# A minibinder against a Lentisphaerota thioredoxin family protein

The binder covered a surface made largely of loops, bordered by helices and strands, on a thioredoxin family protein from a Lentisphaerota bacterium. Structures and the effects of sequence changes were all computed, never measured.

Target sequence: MSGLVHGMKWCAAVVLLTASLGAAESAGWITNFEEAKKIAAEKKLPILMDFSGSDWCIWCQRLDSEVFAQKAFQDYAKDNLVLFLADFPMRAKQPDALKNQNRQLQSIYRVSGYPTVILVSAQGDELARTGYVRGGADAYVEHLKGLLSGRKSNAAGR

Starting binder, 65 residues: NLADMTRAEKEEYLEYLLARRRDREAYAAGRYPGGDEYREHWQFPPAMIAEDEREIRYLQRRLAQ

Backbone model:
């Protein structure tokens, strides 16, 4: 009798762990920059900063839907990036602390327009910058790899 | 809050706002600096432009002391 009933352990956890779409969990967006830097230092990963306008910026929304929401990007980001969002909504409310952080960051990184995507070290040093680029998520991942390797100019590098 | 900034902080923020205005104006004129395809899809809403211009005026007036 001993083993047959307890074989049930195999069915419960394993199948539901396939719902561990790890890319989605690791692709979560952080909104506290000091937290993002701490995690990036622990993981030894760069930070992707998305300066965005979630409720008014059409090209920001297209970048989200065509790239950031796609599995190809999320799979890459899981092990290669810490994701940070600096949002500047026009209608949605934000806590004052979050609003003030984001205004300071756009000044520090000299953001002129939206979207602006900046790759920084765990210490916050700018490595490259870009924005919306057509071609979808697979092409955008290759674009980011190129920027991180230093093989091509970023948008700010001109 | 702009009023709480030191003079040095005001000077740096004003320089940022002026650089931001130059980029916005170049974009609007089709003379996008660097000719970068990545910047062709930038947006700058009128309310943000108006706020930048109000802050520039405030900072220029305070720094003219």
């Amino acid at each position: 009798m001993s083993g047959l009933v307890h074989g049930m352990k195999w069915c419960a956890a394993v199948v539901l762990l396939t719902a561990s779409l790890g890319a989605a969990e690791s692709a979560g967006w952080i909104t506290n920059f000091e937290e993002a830097k701490k995690i990036a230092a622990e993981k030894k990963l760069p930070i992707l900063m998305d300066f965005s306008g979630s409720d008014w910026c059409i090209w920001c929304q297209r970048l989200d839907s065509e790239v950031f929401a796609q599995k190809a990007f999320q799979d890459y980001a899981k092990d290669n990036l810490v994701l940070f969002l600096a949002d500047f909504p026009m209608r949605a409310k934000q806590p004052d602390a979050l609003k003030n952080q984001n205004r300071q960051l756009q000044s520090i990184y000299r953001v002129s327009g939206y979207p602006t995507v900046i790759l920084v070290s765990a210490q916050g040093d700018e490595l490259a910058r870009t924005g919306y680029v057509r071609g979808g998520a697979d092409a955008y991942v290759e674009h980011l790899k190129g920027l991180l390797s230093g093989r091509k100019s970023n948008a700010a590098g001109r | 809050n702009l009023a709480d900034m030191t003079r040095a902080e005001k000077e740096e923020y004003l320089e940022y706002l002026l650089a931001r205005r130059r980029d916005r104006e170049a974009y609007a004129a089709g003379r996008y600096p660097g000719g970068d395809e990545y910047r062709e899809h930038w947006q700058f809403p009128p309310a943000m432009i108006a706020e930048d211009e109000r802050e520039i005026r405030y900072l220029q007036r305070r720094l003219a002391q």

The surface included the target's Trp56 to Trp59, the stretch from Arg103 to Pro115, and a patch from Arg129 to Arg134. All replacements were in the binder. Each mutant was made from and compared with the reference, the best design so far, which was initially the starting sequence.

## 1. A19G/Y38W/H41F

The binder's Ala19, in helix 1, grazed the target's Arg110. In helix 2, Tyr38 skimmed target residues Thr130 to Val133, and His41 rested against Trp59 and Tyr132. Predicted binding was far weaker. The mutant could not be placed reliably on the target, so no single replacement could be blamed.

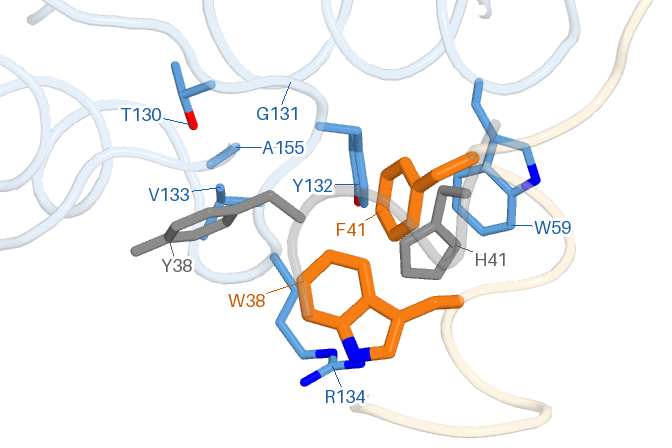
H41F and Y38W overlaid on the reference pose near the target's Trp59 and Tyr132, with old side chains gray, new ones orange and target residues blue. Dashes in these pictures mark polar contacts in a single prediction; the text follows the consensus of the predictions, so the two can differ.

## 2. A19G/H41F

This pair again replaced the binder's Ala19, beside the target's Arg110, and His41, against Trp59 and Tyr132, but left Tyr38 alone. It ranked far worse. Gly19 made no lasting contact, while Phe41 kept both aromatic partners and reached the target's Arg134. The contacts did not explain the drop, though phenylalanine lacks histidine's polar ring nitrogens and glycine can loosen a helix.

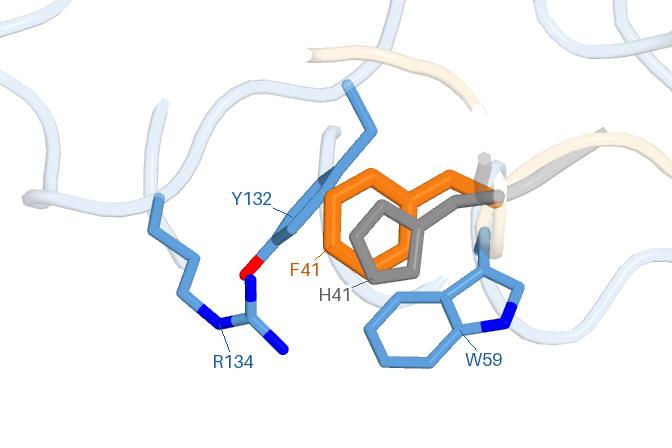
H41F with the target's Trp59, Tyr132 and Arg134.

## 3. Y38W/H41F/F44I

The two helix 2 replacements, facing the target's Trp59 and Thr130 to Val133, were joined by one at Phe44, a binder loop residue lying against the target's Ser112 and Gly113. The mutant was expected to be a much weaker binder, and its position was uncertain. H41F was common to all three setbacks, making it a suspect, although it was never tested alone.

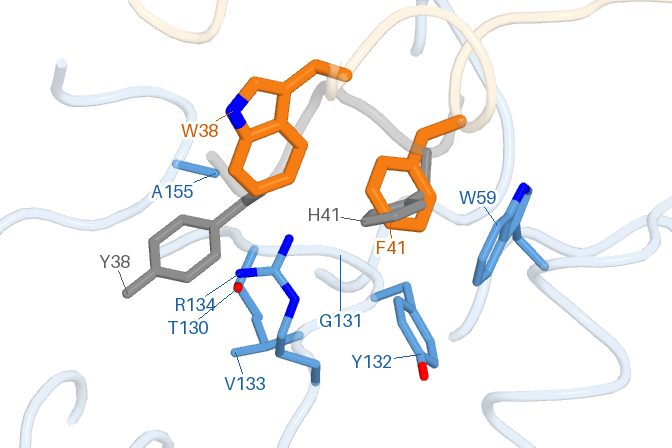
H41F and Y38W overlaid on the reference pose, beside the target's Trp59 and Thr130 to Arg134.

## 4. Y16L/Q43M

The binder's Tyr16 hydrogen-bonded to the backbone of the target's Gln106 and Val111 and also contacted Ser107 and Arg110. Gln43, in the binder's loop, nestled against target residues Trp56 to Trp59, bonding to the backbone of Ile58 and Trp59 and, through its own backbone, to that of Tyr114. The pair was predicted to diminish binding sharply. No dependable complex emerged, plausibly because neither nonpolar side chain could supply those side-chain hydrogen bonds.

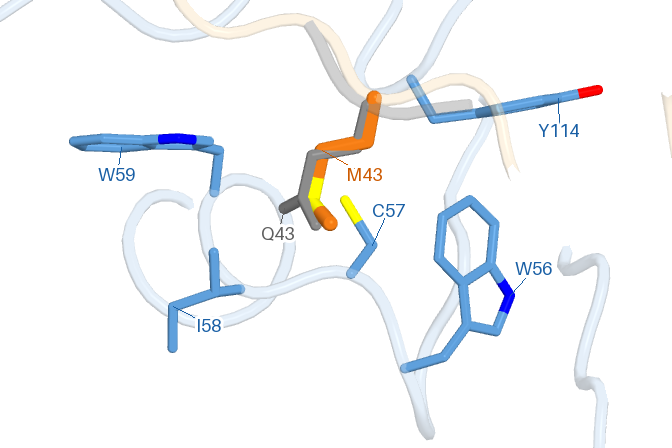
Q43M with the target's Trp56 to Trp59 and Tyr114.

## 5. E12D/A19G

In binder helix 1, Glu12 had no persistent partner and Ala19 only brushed the target's Arg110. These replacements were expected to enhance affinity, and the mutant became the reference. Asp12 formed a salt bridge with the target's Arg110, while Gly19 lightly touched Ser112. The shorter acid may have held its charge in a better position, though the two effects were not separated. Glycine's acceptance here also deepened the suspicion of H41F.

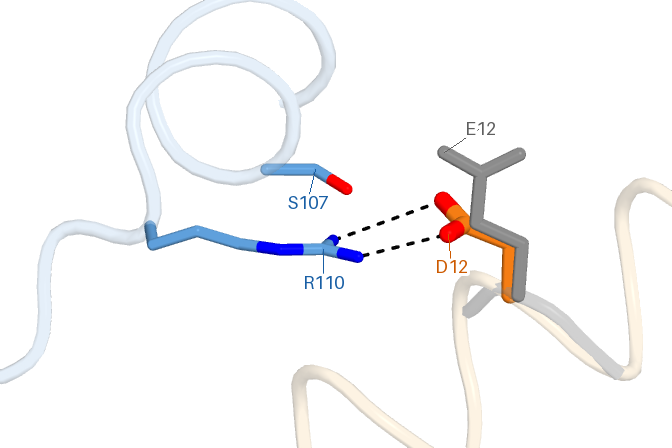
E12D with the target's Ser107 and Arg110.

## 6. Y16R/Y38W

In the new reference, Tyr16 still bonded to the target backbone at Gln106 and Val111, and Tyr38 lay along the target's Arg129, Thr130 and Gly131. Predicted binding was much weaker. Trp38 kept the same partners, but Arg16 held only the target's Ser107. The binder also lost Asp12's salt bridge, Tyr13's packing against Ser107 and Arg20's bond to Val111, although Phe44 gained contact with Ser112. The losses clustered in helix 1, suggesting that the tyrosine ring had helped seat it.

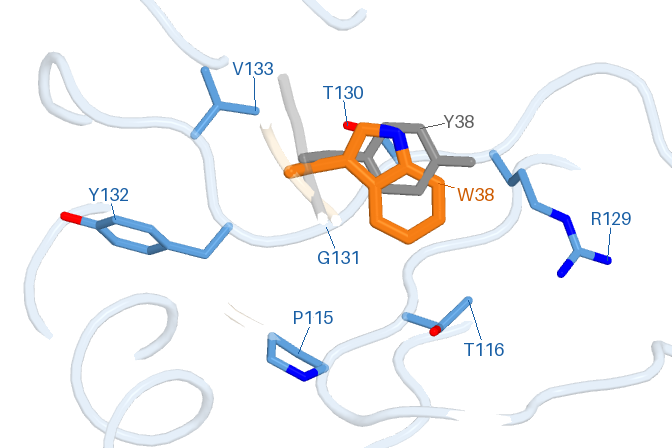
Y38W with the target's Thr116 and Arg129 to Val133.

## 7. Y16R/E37P/M48L

Besides Tyr16, with its bonds to the target backbone, this mutant replaced Glu37, at the fringe of the target's Tyr132 and Val133, and Met48 in helix 3, against Met90 and Tyr114. It ranked worse. Arg16 bonded to the target backbone at Ser107 and Ile108 but sat near Arg110, and the binder's Arg20 approached Arg103. Asp12's salt bridge and Arg20's hydrogen bonds disappeared, perhaps through repulsion between these positive charges. Pro37 had no stable partner, and Leu48 exchanged the target's Met90 for Phe88.

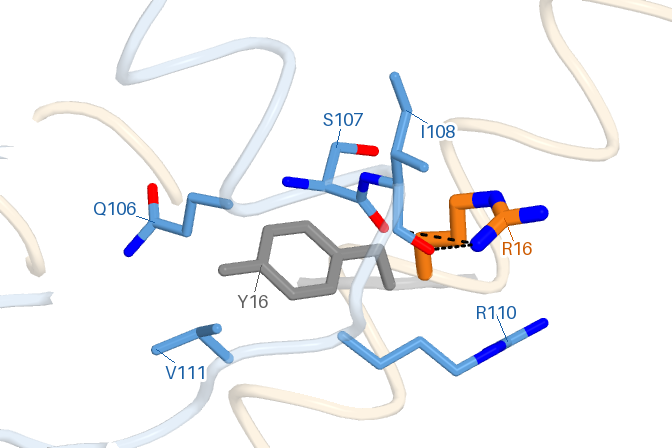
Y16R with the target's Gln106, Ser107, Ile108, Arg110 and Val111.

## 8. D12E/G19A/P45M

Two reversions, at Asp12 (paired with the target's Arg110) and Gly19 (near Ser112), accompanied a replacement of Pro45, a binder loop residue touching the target's Trp56 and Met90. The combination was expected to reduce affinity greatly and gave no trustworthy placement. Because the starting design had docked with Glu12 and Ala19, losing proline's rigid ring was the likelier cause.

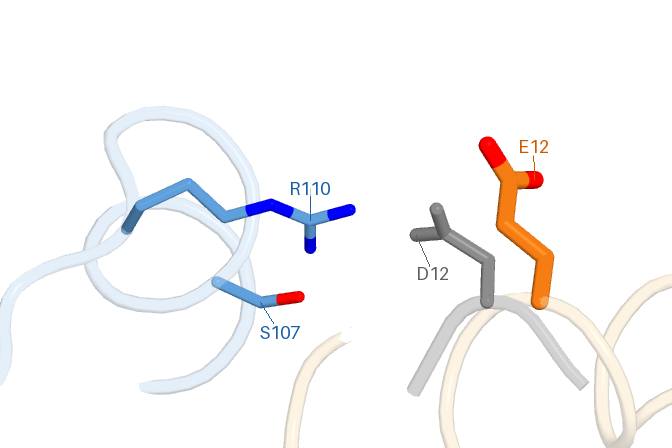
D12E overlaid on the reference pose, near the target's Ser107 and Arg110.

## 9. N1T/R20Y/E37V

The binder's Asn1 had no regular contact, and Glu37 only skirted the target's Tyr132 and Val133. Arg20 lay against the target's Ser112 and hydrogen-bonded to Tyr114 and the Val111 backbone. The mutant ranked far worse, with its docking unresolved. R20Y was the most plausible cause, since a stiff ring cannot easily mimic arginine's reach and spread of hydrogen-bond donors.

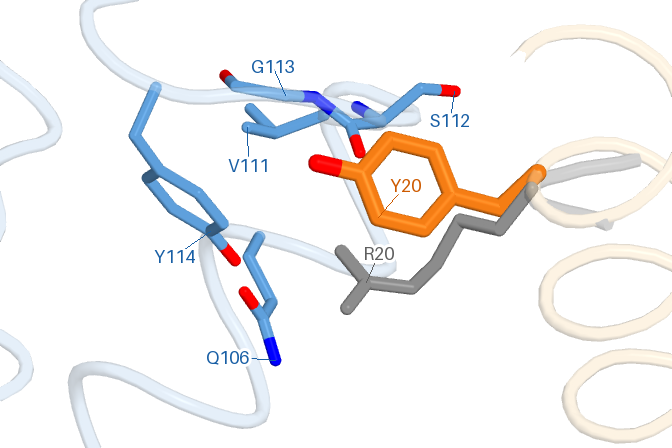
R20Y overlaid on the reference pose, beside the target's Gln106 and Val111 to Tyr114.

## 10. D12E/R20W

Here the binder's Asp12, bridged to the target's Arg110, was replaced along with Arg20, which linked Val111 and Tyr114. A far weaker binder was expected, and again no reliable pose appeared. Tryptophan probably suited this polar site no better than tyrosine, although the reversion at position 12 may have contributed.

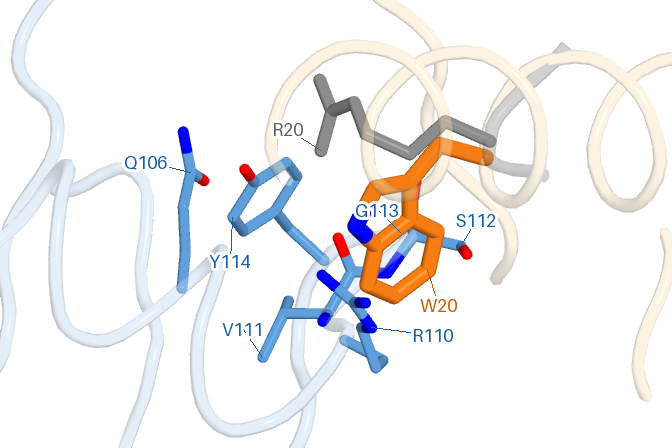
R20W overlaid on the reference pose, beside the target's Gln106 and Arg110 to Tyr114.

## 11. Y38Q/Q43E

The binder's Tyr38 covered the target's Arg129 to Gly131, while Gln43 sat against Cys57 to Trp59 and bonded to the backbone of Ile58, Trp59 and Tyr114. Predicted binding was essentially unchanged, and the reference stayed. Gln38 only grazed the target's Thr130 and Gly131, but Glu43 preserved all of glutamine's contacts. Glutamate has nearly the same shape, and its oxygens can likewise accept hydrogen bonds from backbone NH groups, which probably explained the tolerance.

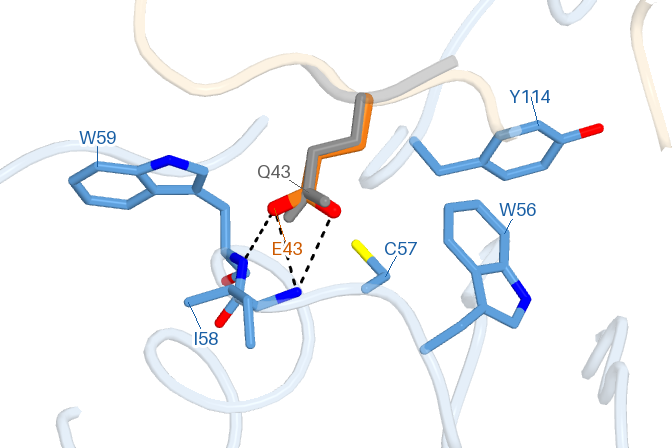
Q43E with the target's Trp56 to Trp59 and Tyr114.

## 12. N1D/Y38W/H41Y

This mutant replaced the binder's unengaged Asn1, Tyr38 on the target's Arg129 to Gly131, and His41 against Trp59 and Tyr132. It was predicted to diminish binding severely and found no convincing position. As with phenylalanine, a larger ring at position 41 may have fitted poorly, though its effect was not isolated.

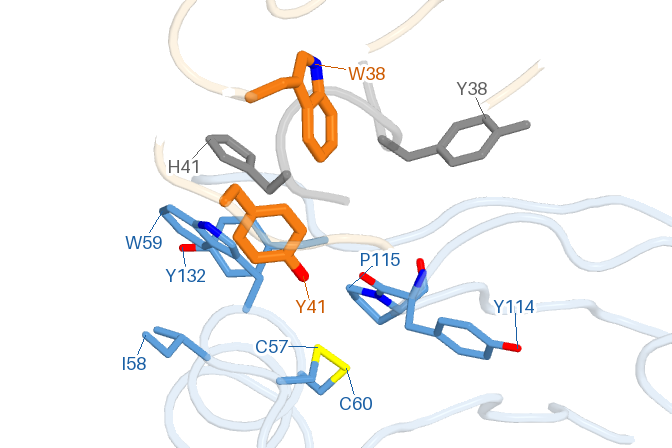
H41Y and Y38W overlaid on the reference pose, with the target's Trp59, Pro115 and Tyr132.

## 13. Y13D/H41T/Q43F

The binder's Tyr13 hydrogen-bonded to the target's Arg103 and leaned on Ser107. His41 touched Trp59 and Tyr132, and Gln43 gripped the backbone at Ile58 and Trp59. Replacing all three was expected to reduce affinity drastically. The complex was too uncertain to interpret, but two rings were gone, and phenylalanine, like methionine, offered no side-chain oxygen at position 43.

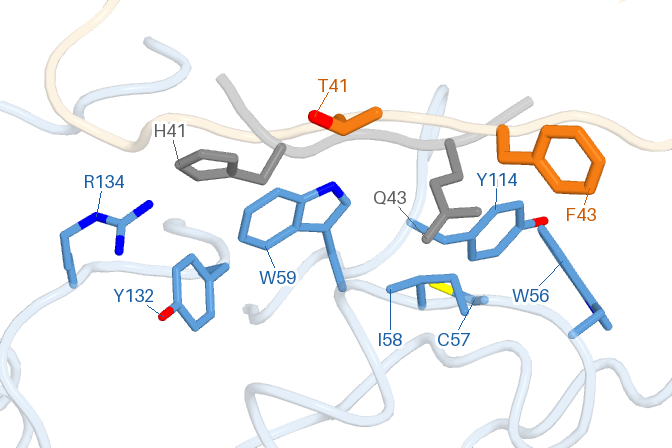
Q43F and H41T with the target's Trp56 to Trp59, Tyr114 and Tyr132.

## 14. D23Y/R39K

Asp23, in binder helix 1, touched and hydrogen-bonded to the target's Ser112, whereas Arg39 had no consistent partner. The mutant ranked worse. Tyr23 still touched Ser112 but lacked the hydrogen bond, the binder's Trp42 lost contact with that serine, and Lys39 remained unengaged. New packing of binder Tyr38 against Val133 and Met48 against Trp56 apparently did not compensate.

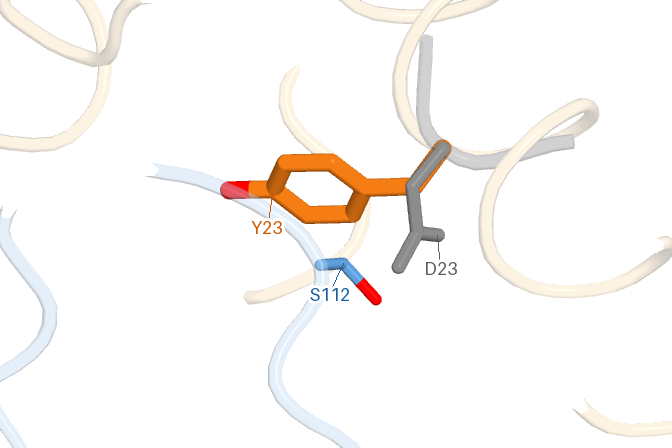
D23Y with the target's Ser112.

## 15. D23L/E37M/W42S

The binder's Asp23 bonded to the target's Ser112, Glu37 brushed Tyr132 and Val133, and Trp42 lay across Ser112 to Tyr114. Predicted binding was weaker, and the pose shifted. Ser42 took up Gln43's former bonds to the target backbone, Met37 reached Arg129, and the binder's Glu40 met Trp59 and Tyr132 and formed a salt bridge with Arg134. However, Leu23 hardly reached Ser112, Tyr38 left Thr130 and Gly131, and His41 left Trp59. Tryptophan's bulk may have kept the binder's loop in register.

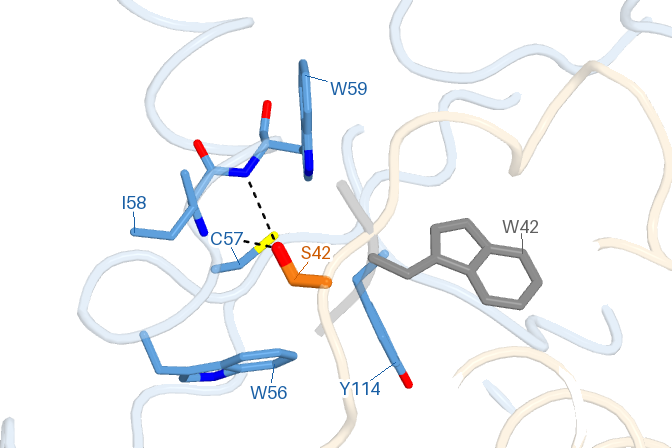
W42S with the target's Trp56 to Trp59 and Tyr114, the old binder overlaid on the new pose.

## 16. R20Q/D23H

The binder's Arg20 and Asp23 both contacted the target's Ser112, with the arginine also bonding to Val111 and Tyr114. This mutant was expected to be a much weaker binder and could not be positioned with confidence. Polarity alone seemed insufficient: glutamine is shorter than arginine, and histidine is bulkier than aspartate and lacks its negative charge.

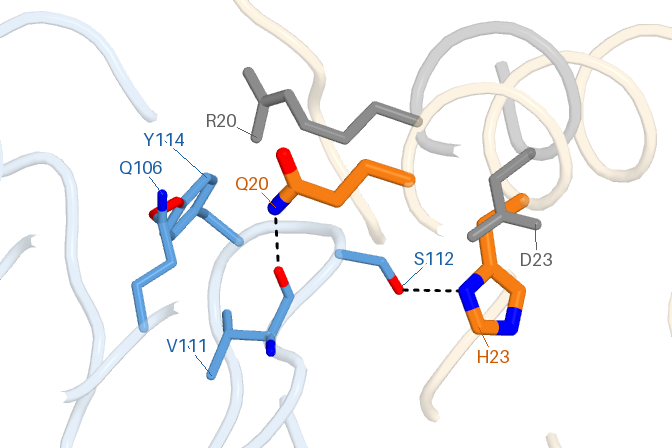
R20Q and D23H with the target's Gln106, Val111, Ser112 and Tyr114.

## 17. E37F/Y38W/R39V

In binder helix 2, Glu37 skimmed the target's Tyr132 and Val133, Tyr38 rested on Arg129 to Gly131, and Arg39 had no lasting contact. The trio was predicted to boost binding and became the reference. Trp38 kept tyrosine's partners, while Phe37 and Val39 had no stable ones. A broader ring may have covered the target's strand better, but the contacts did not establish why the trio helped. The earlier setbacks with Y38W had all also replaced His41 or Tyr16, which probably accounted for them.

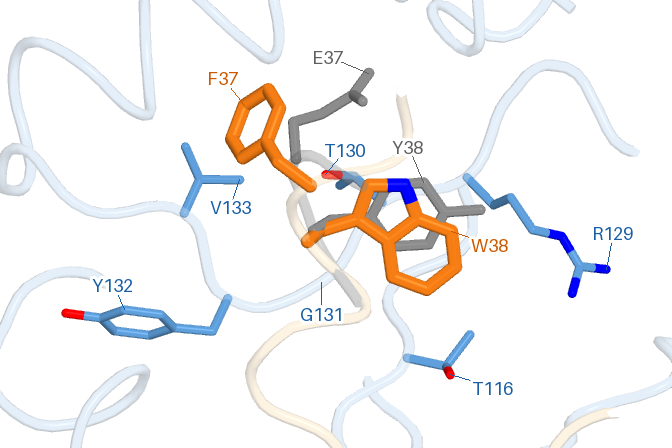
Y38W and E37F with the target's Thr116 and Arg129 to Val133.

## What this target wants

The best design carried E12D/A19G/E37F/Y38W/R39V and ranked better than the start, with a confidently predicted interface.

Final binder: NLADMTRAEKEDYLEYLLGRRRDREAYAAGRYPGGDFWVEHWQFPPAMIAEDEREIRYLQRRLAQ

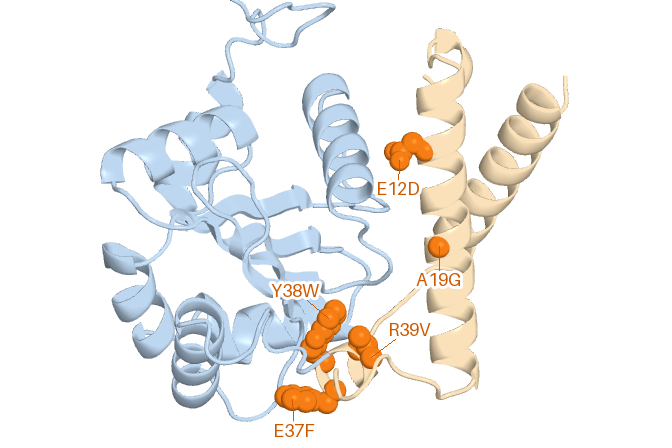
The final complex, with the target pale blue, the binder pale orange and side chains differing from the start as orange spheres.

Every mutant combined replacements, so individual preferences remained inferences. Along binder helix 1, the predictions favored Asp12 opposite the target's Arg110, Tyr16 and Arg20 bonding to its backbone around Val111, and a small hydrogen-bond acceptor, Asp23, at Ser112. The target's Arg103 was met by Tyr13 and by Glu51 and Glu55, two acids that were never varied.

In helix 2 and the following loop, the predictions favored tryptophan or tyrosine at 38 over the target's Arg129 to Gly131, His41 against Trp59 and Tyr132, and bulky Trp42 across Ser112 to Tyr114. Position 43 suited glutamine or glutamate, able to bond to the backbone of Ile58 and Trp59. Phe44, Pro45 and Met48 supplied nonpolar cover for the target's Gly113, Trp56, Met90 and Tyr114.

The predictions disfavored positive charge at binder position 16, aromatic rings at 20 and 23, nonpolar side chains at 43, and every replacement tried for His41. The gains came from mutants that altered the margins of the interface and left its central hydrogen bonds intact.